Minibinder variants against a TusE/DsrC/DsvC family sulfur relay protein

Target sequence: MHSSSAQQLHQQPVTPLFDEDGFLIDPEHWTPELAGQLAEAADIARLTDAHWQIINFLRERHLRCGAMPPMRIICRQLGTDRDAVKGLFGGCLQLWRIAGLPDPGEEARTYMD

Starting binder, 94 residues: GVKVEDFGSDIPPEGHPNFEFFKRAKEEAKKAKTAKEKAEVFLRNARKASKEGRKYLAVTLLGIAEIFAKEMSEEDRKKFEEKVEEFIKKFKNQ

Co-folded model of the target and the binder:
């Protein structure tokens, strides 16, 4: 039987892993495999070492502090800039989703995209 | 090296609740002469913001402090990192 793709779509879980804006509700459900799936949906064919350096930094910071500074500060900590993030991820909000971070909130969104 | 002026675009717009806090923290840091002193100014202000319950402001100021800390000697940076870990323990327990 070679029609598993259609059956997989029909049988996909209906549990809400993501909120209505596409952010992972529980950061502990994140896996590298999920990040790869989110990246593919965003037209990123493969997460490279450059992608993983940024993803891992964001997740470590989130687990350490619980709240995130503005993306501009994060970029400076990484030695990069928002144009590089845009080139790698398509934008800061897409990076947030791929990194499995919860909704950044009103204050953080002011400095994103 | 990193300068306080490099964070000009990180000041919230005038009228934002954090504007005056950021403005004062940056003015204090401009009076400091070394990256070590500037990092200590921002960490001190991160503690103040944390005590006021202003979590977003506190982690932003911590992030700036950590950027200046990269320009310290290795010995000073290790001591500063110990102060940062102490801050984070208190911050997470709020």
């Amino acid at each position: 039987m070679h029609s598993s793709s259609a059956q997989q779509l029909h049988q996909q879980p209906v549990t809400p892993l993501f909120d209505e804006d596409g952010f992972l509700i529980d950061p502990e459900h994140w896996t590298p495999e999920l990040a790869g799936q989110l990246a593919e949906a965003a037209d990123i064919a493969r997460l490279t070492d450059a992608h993983w350096q940024i993803i891992n930094f964001l997740r470590e910071r989130h687990l350490r502090c619980g709240a995130m500074p503005p993306m501009r500060i994060i970029c400076r900590q990484l030695g990069t800039d928002r144009d590089a993030v845009k080139g790698l991820f398509g934008g800061c909000l897409q990076l947030w989703r791929i990194a499995g971070l919860p909704d950044p909130g009103e204050e953080a969104r002011t400095y994103m995209d | 090296g990193v300068k306080v002026e490099d964070f000009g675009s990180d000041i919230p717009p005038e009228g934002h609740p954090n504007f005056e806090f950021f403005k004062r923290a940056k003015e204090e840091a401009k009076k400091a002469k070394t990256a070590k002193e500037k990092a200590e100014v921002f960490l001190r202000n991160a503690r103040k913001a944390s005590k006021e319950g202003r979590k977003y402001l506190a982690v932003t100021l911590l992030g700036i402090a950590e950027i200046f800390a990269k320009e310290m000697s290795e010995e000073d940076r290790k001591k500063f990192e110990e102060k940062v870990e102490e801050f984070i323990k208190k911050f997470k327990n709020q």

The site on this sulfur relay protein comprised a helical stretch bearing Arg61, Leu63, Arg64 and Cys65, a largely nonpolar loop from Gly66 to Pro70, a helical face with Arg72, Ile73, Arg76 and Gln77, and a patch formed by Glu107, Ala108 and Tyr111. The starting binder met it with an N-terminal loop and helices 3 and 4. All structures and outcomes here were computed, and none was measured at the bench. Each mutant was built on, and compared with, the best design so far.

1. L62N/I88V underperformed the start in silico and was dropped. In helix 4, binder Val88 still lay against target Arg64 and Cys65, while Asn62 in helix 3, like the leucine before it, only grazed the target. Binder Asp6 and Phe7 lost contacts with target Arg76, and binder Glu66 lost its hydrogen bond to target Gln77, suggesting that the interface had shifted.

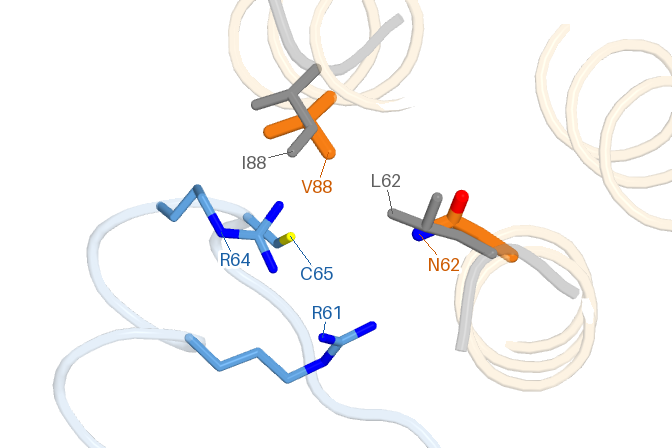
I88V and L62N near target Arg61, Arg64 and Cys65, with old side chains in gray, new ones in orange and target residues in blue. These views use one predicted model apiece and draw its polar contacts as dashes; some don't hold up in repeat predictions, and the text doesn't count them.

2. F7K/F91L was expected to be a much weaker binder, and the model could not place it reliably. Phe7, in the binder's loop, had covered target Ile73 and Arg76, while Phe91 in helix 4 had only brushed target Cys65. A lysine would plausibly suit neither the hydrophobic isoleucine nor the positive arginine.

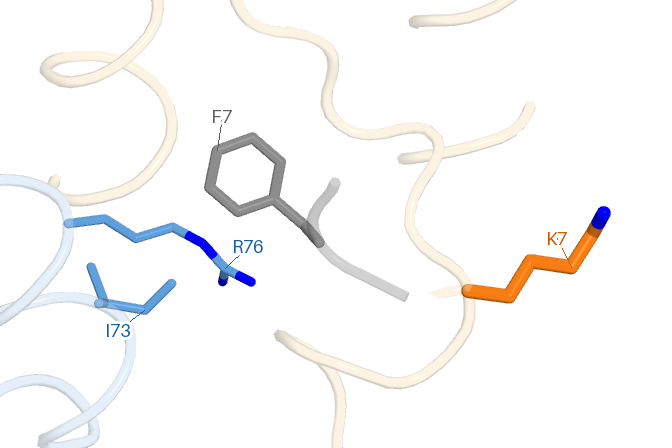
F7K beside target Ile73 and Arg76, with the mutant laid onto the earlier design's pose.

3. D10E/N18A left predicted binding about the same and was not kept. The longer Glu10 in the binder's loop reached target Pro70 as well as Ile73. In helix 1, Ala18 rested on target Tyr111, whereas the asparagine had skimmed target Glu107. The extra packing brought no evident benefit.

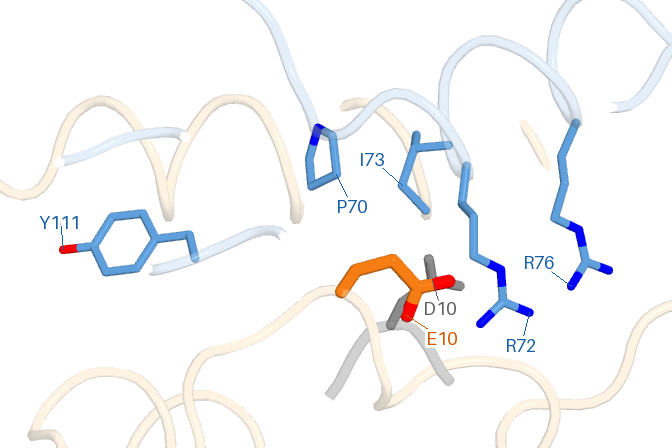
D10E among target Pro70, Arg72, Ile73, Arg76 and Tyr111.

4. For E66I/E85M, the predicted effect was strongly negative, and no dependable pose emerged. Binder Glu66 in helix 3 had formed salt bridges with target Arg61 and Arg64 and a hydrogen bond with Gln77. Binder Glu85 in helix 4 had also paired with target Arg64. Hydrophobic replacements presumably left these arginines without countercharges.

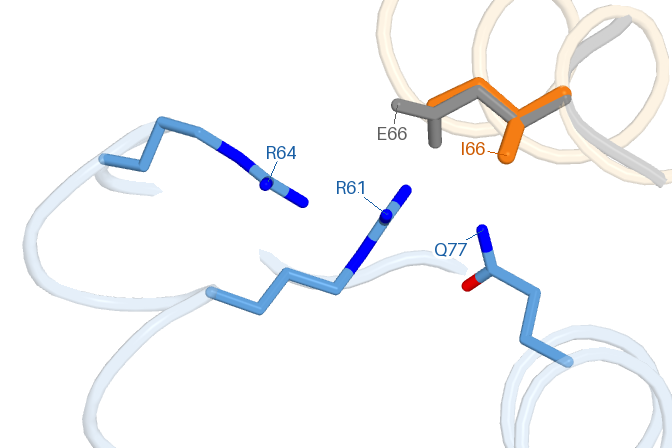
E66I with target Arg61, Arg64 and Gln77.

5. G63L/E66L underperformed by a wide margin in silico, with its placement uncertain. The binder again lost the Glu66 carboxylate. Its Gly63, on the same face of helix 3, had sat just within reach of target Arg61, Ile73 and Gln77, so a leucine there may have added crowding.

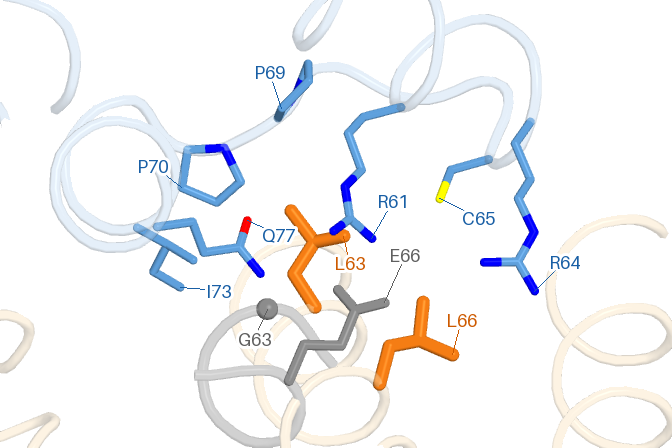
G63L and E66L near target Arg61, Arg64, Ile73 and Gln77.

6. Predicted binding was far weaker for E66A/I88V, which also lacked a trustworthy pose. Binder Val88 had been compatible with a bound pose in mutant 1, so suspicion fell on position 66. Since small alanine fared like isoleucine and leucine, the missing carboxylate was a likelier cause than bulk.

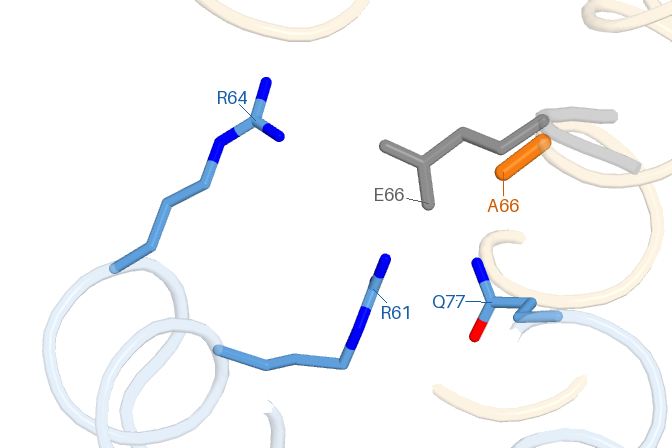
E66A facing target Arg61, Arg64 and Gln77.

7. N18D/Y56F outperformed the start in silico and became the best design so far. In helix 3, binder Phe56 kept the tyrosine's packing on target Pro70, Glu107, Ala108 and Tyr111, though not Pro69. Binder His16 gained a hydrogen bond to target Glu107, and binder Lys92 settled against target Cys65. These may have offset the like charge that binder Asp18 brought close to target Glu107, but neither swap could be credited alone.

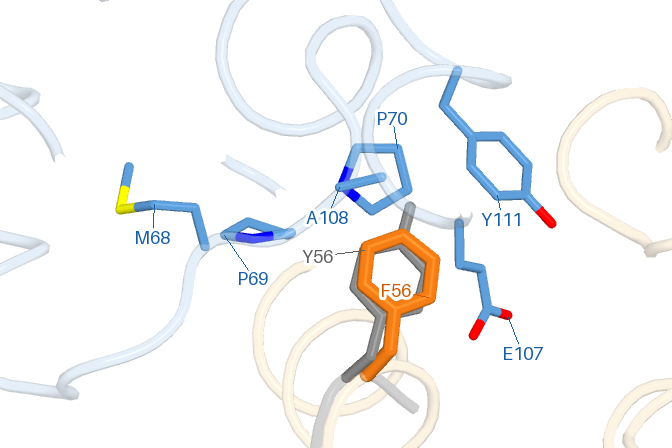
Y56F among target Pro69, Pro70, Glu107, Ala108 and Tyr111.

8. F56Y/I67E was expected to reduce affinity sharply. Binder Tyr56 regained target Pro69, while binder His16 lost its bond to target Glu107. In helix 3, Glu67 lay against target Arg76 and Gln77 as the isoleucine had, but formed no salt bridge. Partly burying an unpaired charge may have been costly.

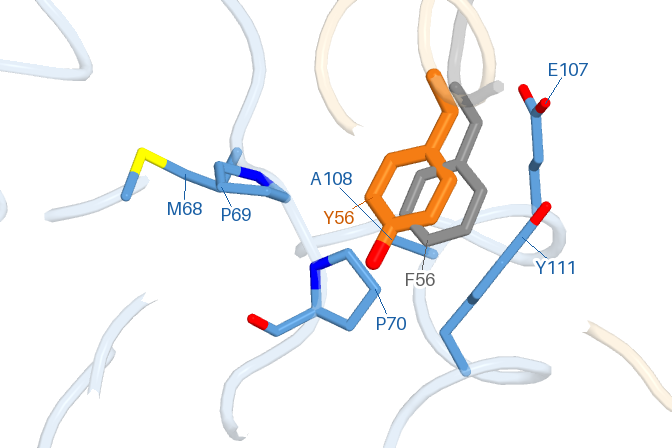
F56Y with target Pro69, Pro70, Glu107, Ala108 and Tyr111.

9. The predicted effect of F56Y/F91L was negative. Binder Phe91 had come to rest on target Ala67, and the smaller leucine made no lasting contact. Binder Tyr56 slipped off target Pro70. Binder His16 traded target Glu107 for Thr110 and Tyr111, which apparently did not make up for the lost nonpolar packing.

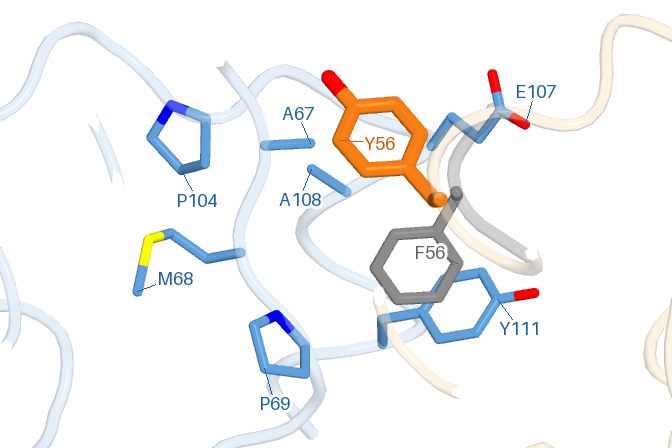
F56Y near target Pro69, Glu107, Ala108 and Tyr111.

10. F56Y/V59N was expected to be a weaker binder. In helix 3, Val59 had rested on target Ala67, whereas Asn59 hydrogen-bonded to target Arg61 and the Ala67 backbone and packed from Ala67 to Pro69. The cost of stripping water from an amide may have outweighed those gains. Binder Asp6 also ceded its salt bridge with target Arg76 to Asp10, and binder His16 again left target Glu107.

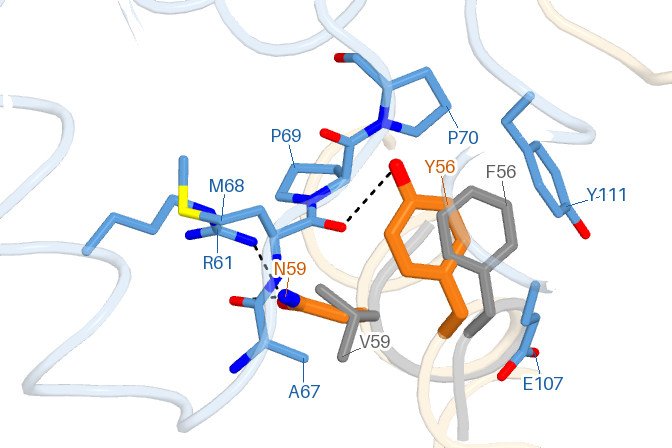
F56Y and V59N around target Arg61, Ala67, Met68, Pro69 and Tyr111.

11. F56Y/L62F performed on a par with the best design so far in silico and was set aside. Binder Phe62 remained marginal to target Arg61 and Cys65, and binder Tyr56 kept the ring's packing. Binder His16 lost target Glu107 here too, while binder Asp10 paired with target Arg76. Tyrosine thus seemed tolerable at position 56, implicating the accompanying swaps in mutants 8 to 10.

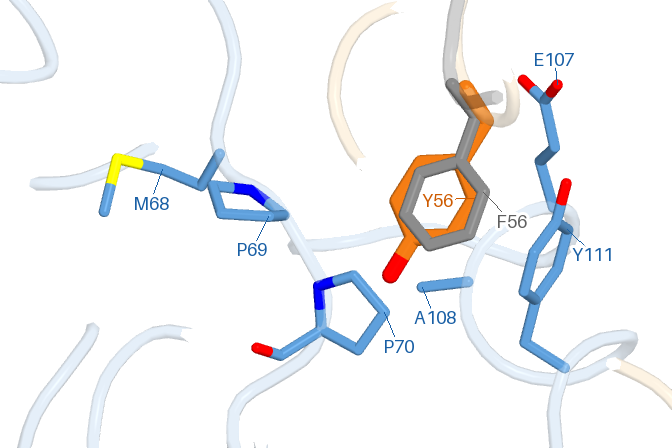
F56Y against target Pro70, Glu107, Ala108 and Tyr111.

12. P12F/I88M was expected to enhance affinity and became the best design so far. Binder Phe12 only skirted target Glu107 and Tyr111, but its loop neighbor Ile11 gained a backbone hydrogen bond to Tyr111. Binder Met88 kept the packing on target Arg64 and Cys65, while binder Phe91 and Lys92 closed onto target Cys65 and Leu63, respectively. Replacing rigid proline and branched isoleucine may have let both regions settle, although binder Phe7 left target Arg76 and binder Glu66 lost its salt bridge to target Arg64.

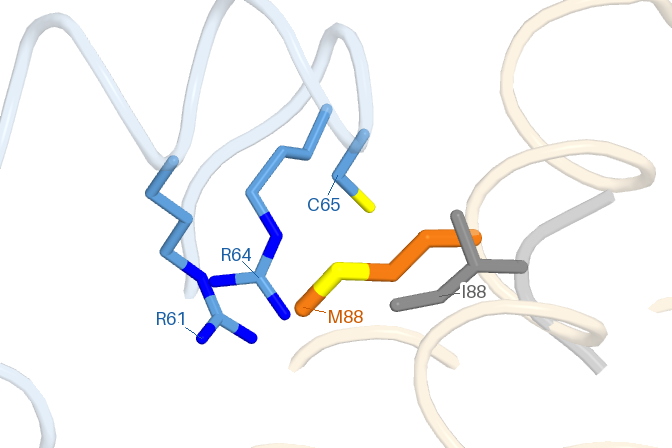
I88M beside target Arg61, Arg64 and Cys65.

13. With I11V/F56N, predicted binding was weaker. Binder Phe56 had by then spanned target Pro69, Pro70, Glu107, Ala108 and Tyr111, and the small, polar asparagine held none of them steadily. Binder Val11 also lost the backbone bond to target Tyr111, so both swapped positions let go of the same patch.

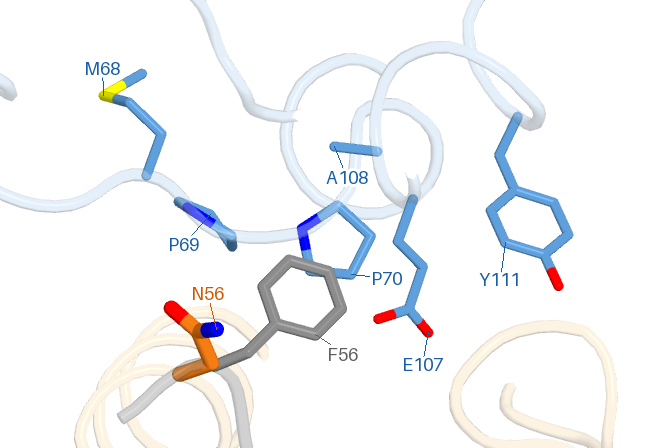
F56N near target Pro69, Pro70, Glu107, Ala108 and Tyr111.

14. V59H/M88Y underperformed badly in silico. Binder His59 touched target Ala67, whereas the valine had lain on Met68. Binder Tyr88 retained target Arg64 and Cys65 and added a hydrogen bond to Arg61. The contacts did not explain so large a drop, though the bulkier rings may have fitted poorly.

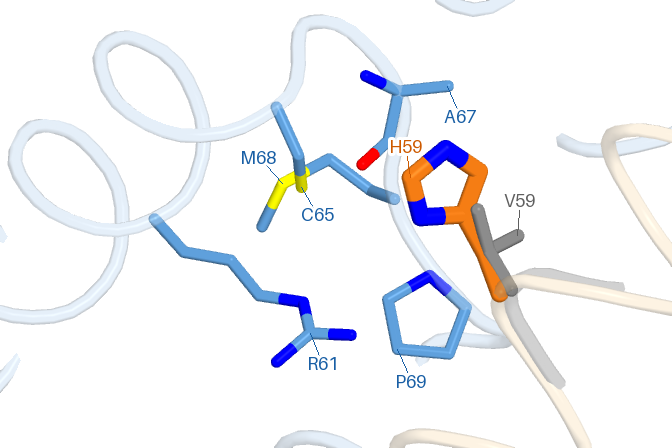
V59H with target Arg61, Cys65, Ala67, Met68 and Pro69.

15. F7H/H16W had a large negative predicted effect. In the binder's loop, His7 lay on target Arg76 instead of Ile73, and Trp16 exchanged the hydrogen bond to target Glu107 for packing on Tyr111. Binder Asp6 and Phe56 also lost some packing. As in mutant 2, a more polar residue at position 7 may have been a poor cover for target Ile73.

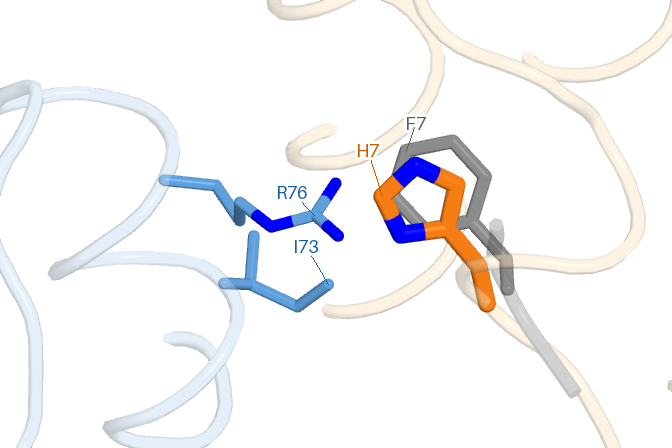
F7H next to target Ile73 and Arg76.

16. G63V/K92H was expected to be a far weaker binder. Binder Val63 pressed on target Pro69, Ile73 and Gln77, possibly wedging helix 3 outward, as binder Lys70 lost its packing on Gln77. In helix 4, Lys92 had bonded to the backbone of target Leu63 and packed on Leu63 and Cys65. The shorter histidine engaged target Arg64 instead, and binder Met88 lost target Cys65.

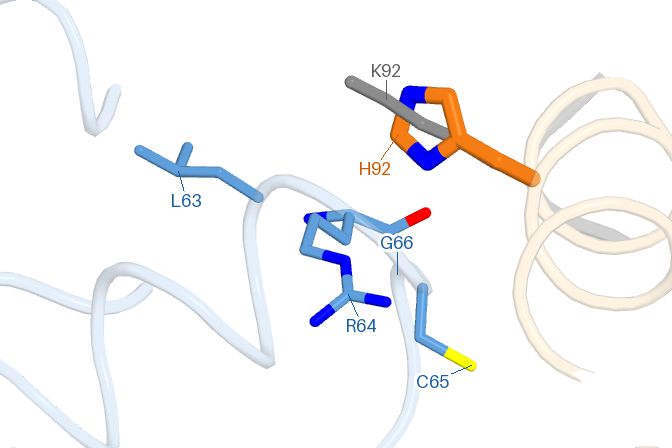
K92H near target Leu63, Arg64, Cys65 and Gly66.

17. Predicted binding was much weaker with E85K/F91K. Reversing the charge at binder position 85 removed the salt bridge to target Arg64. Binder Lys91 scarcely reached target Cys65, where the phenylalanine had covered both Cys65 and Ala67, and binder Lys92 lost its packing too. The added positive charges probably suited neither the arginine nor the nonpolar surface beside it.

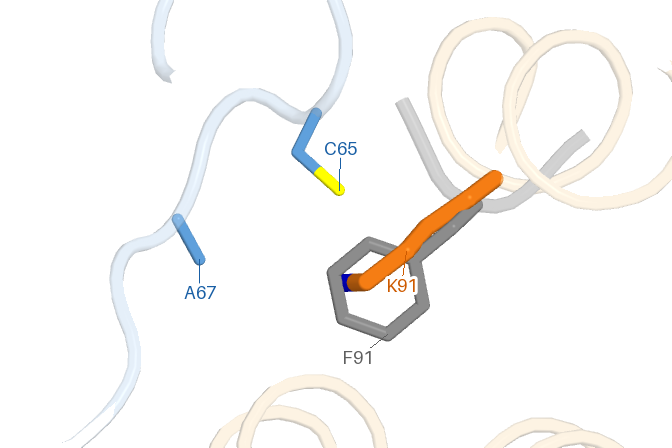
F91K with target Cys65 and Ala67.

The best design overall was mutant 12, which carried P12F/N18D/Y56F/I88M. It had a confidently modelled interface and far outperformed the start in silico.

Final sequence: GVKVEDFGSDIFPEGHPDFEFFKRAKEEAKKAKTAKEKAEVFLRNARKASKEGRKFLAVTLLGIAEIFAKEMSEEDRKKFEEKVEEFMKKFKNQ

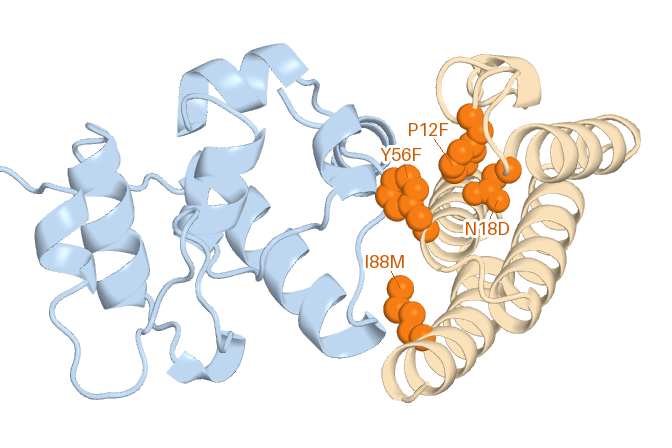
The final complex, with the target in pale blue, the binder in pale orange and side chains that differ from the start as orange spheres.

Because swaps came in pairs, the preferences of single positions remained inferences. The predictions favored acidic binder residues facing the target's arginines, above all Glu66 at Arg61 and Gln77, supported by Glu85 at Arg64, Asp6 at Arg76 and Asp10 at Arg72. They also favored an aromatic ring at binder position 56, across the target's Pro70 and Tyr111 patch.

Elsewhere, the favored binder side chains were mostly nonpolar: Phe7 on target Ile73, Val59 on the Ala67 to Met68 loop, Ile67 against Arg76 and Gln77, and Met88 and Phe91 around Cys65. Binder Lys92 supplied the reach to the target's Leu63 backbone, and Gly63 left room for helix 3 to sit close.

The predictions argued against removing the binder's carboxylates at 66 and 85, enlarging position 63, or putting polar or charged groups at 7, 56, 59, 67 and 91. Extra contacts alone did not ensure stronger predicted binding.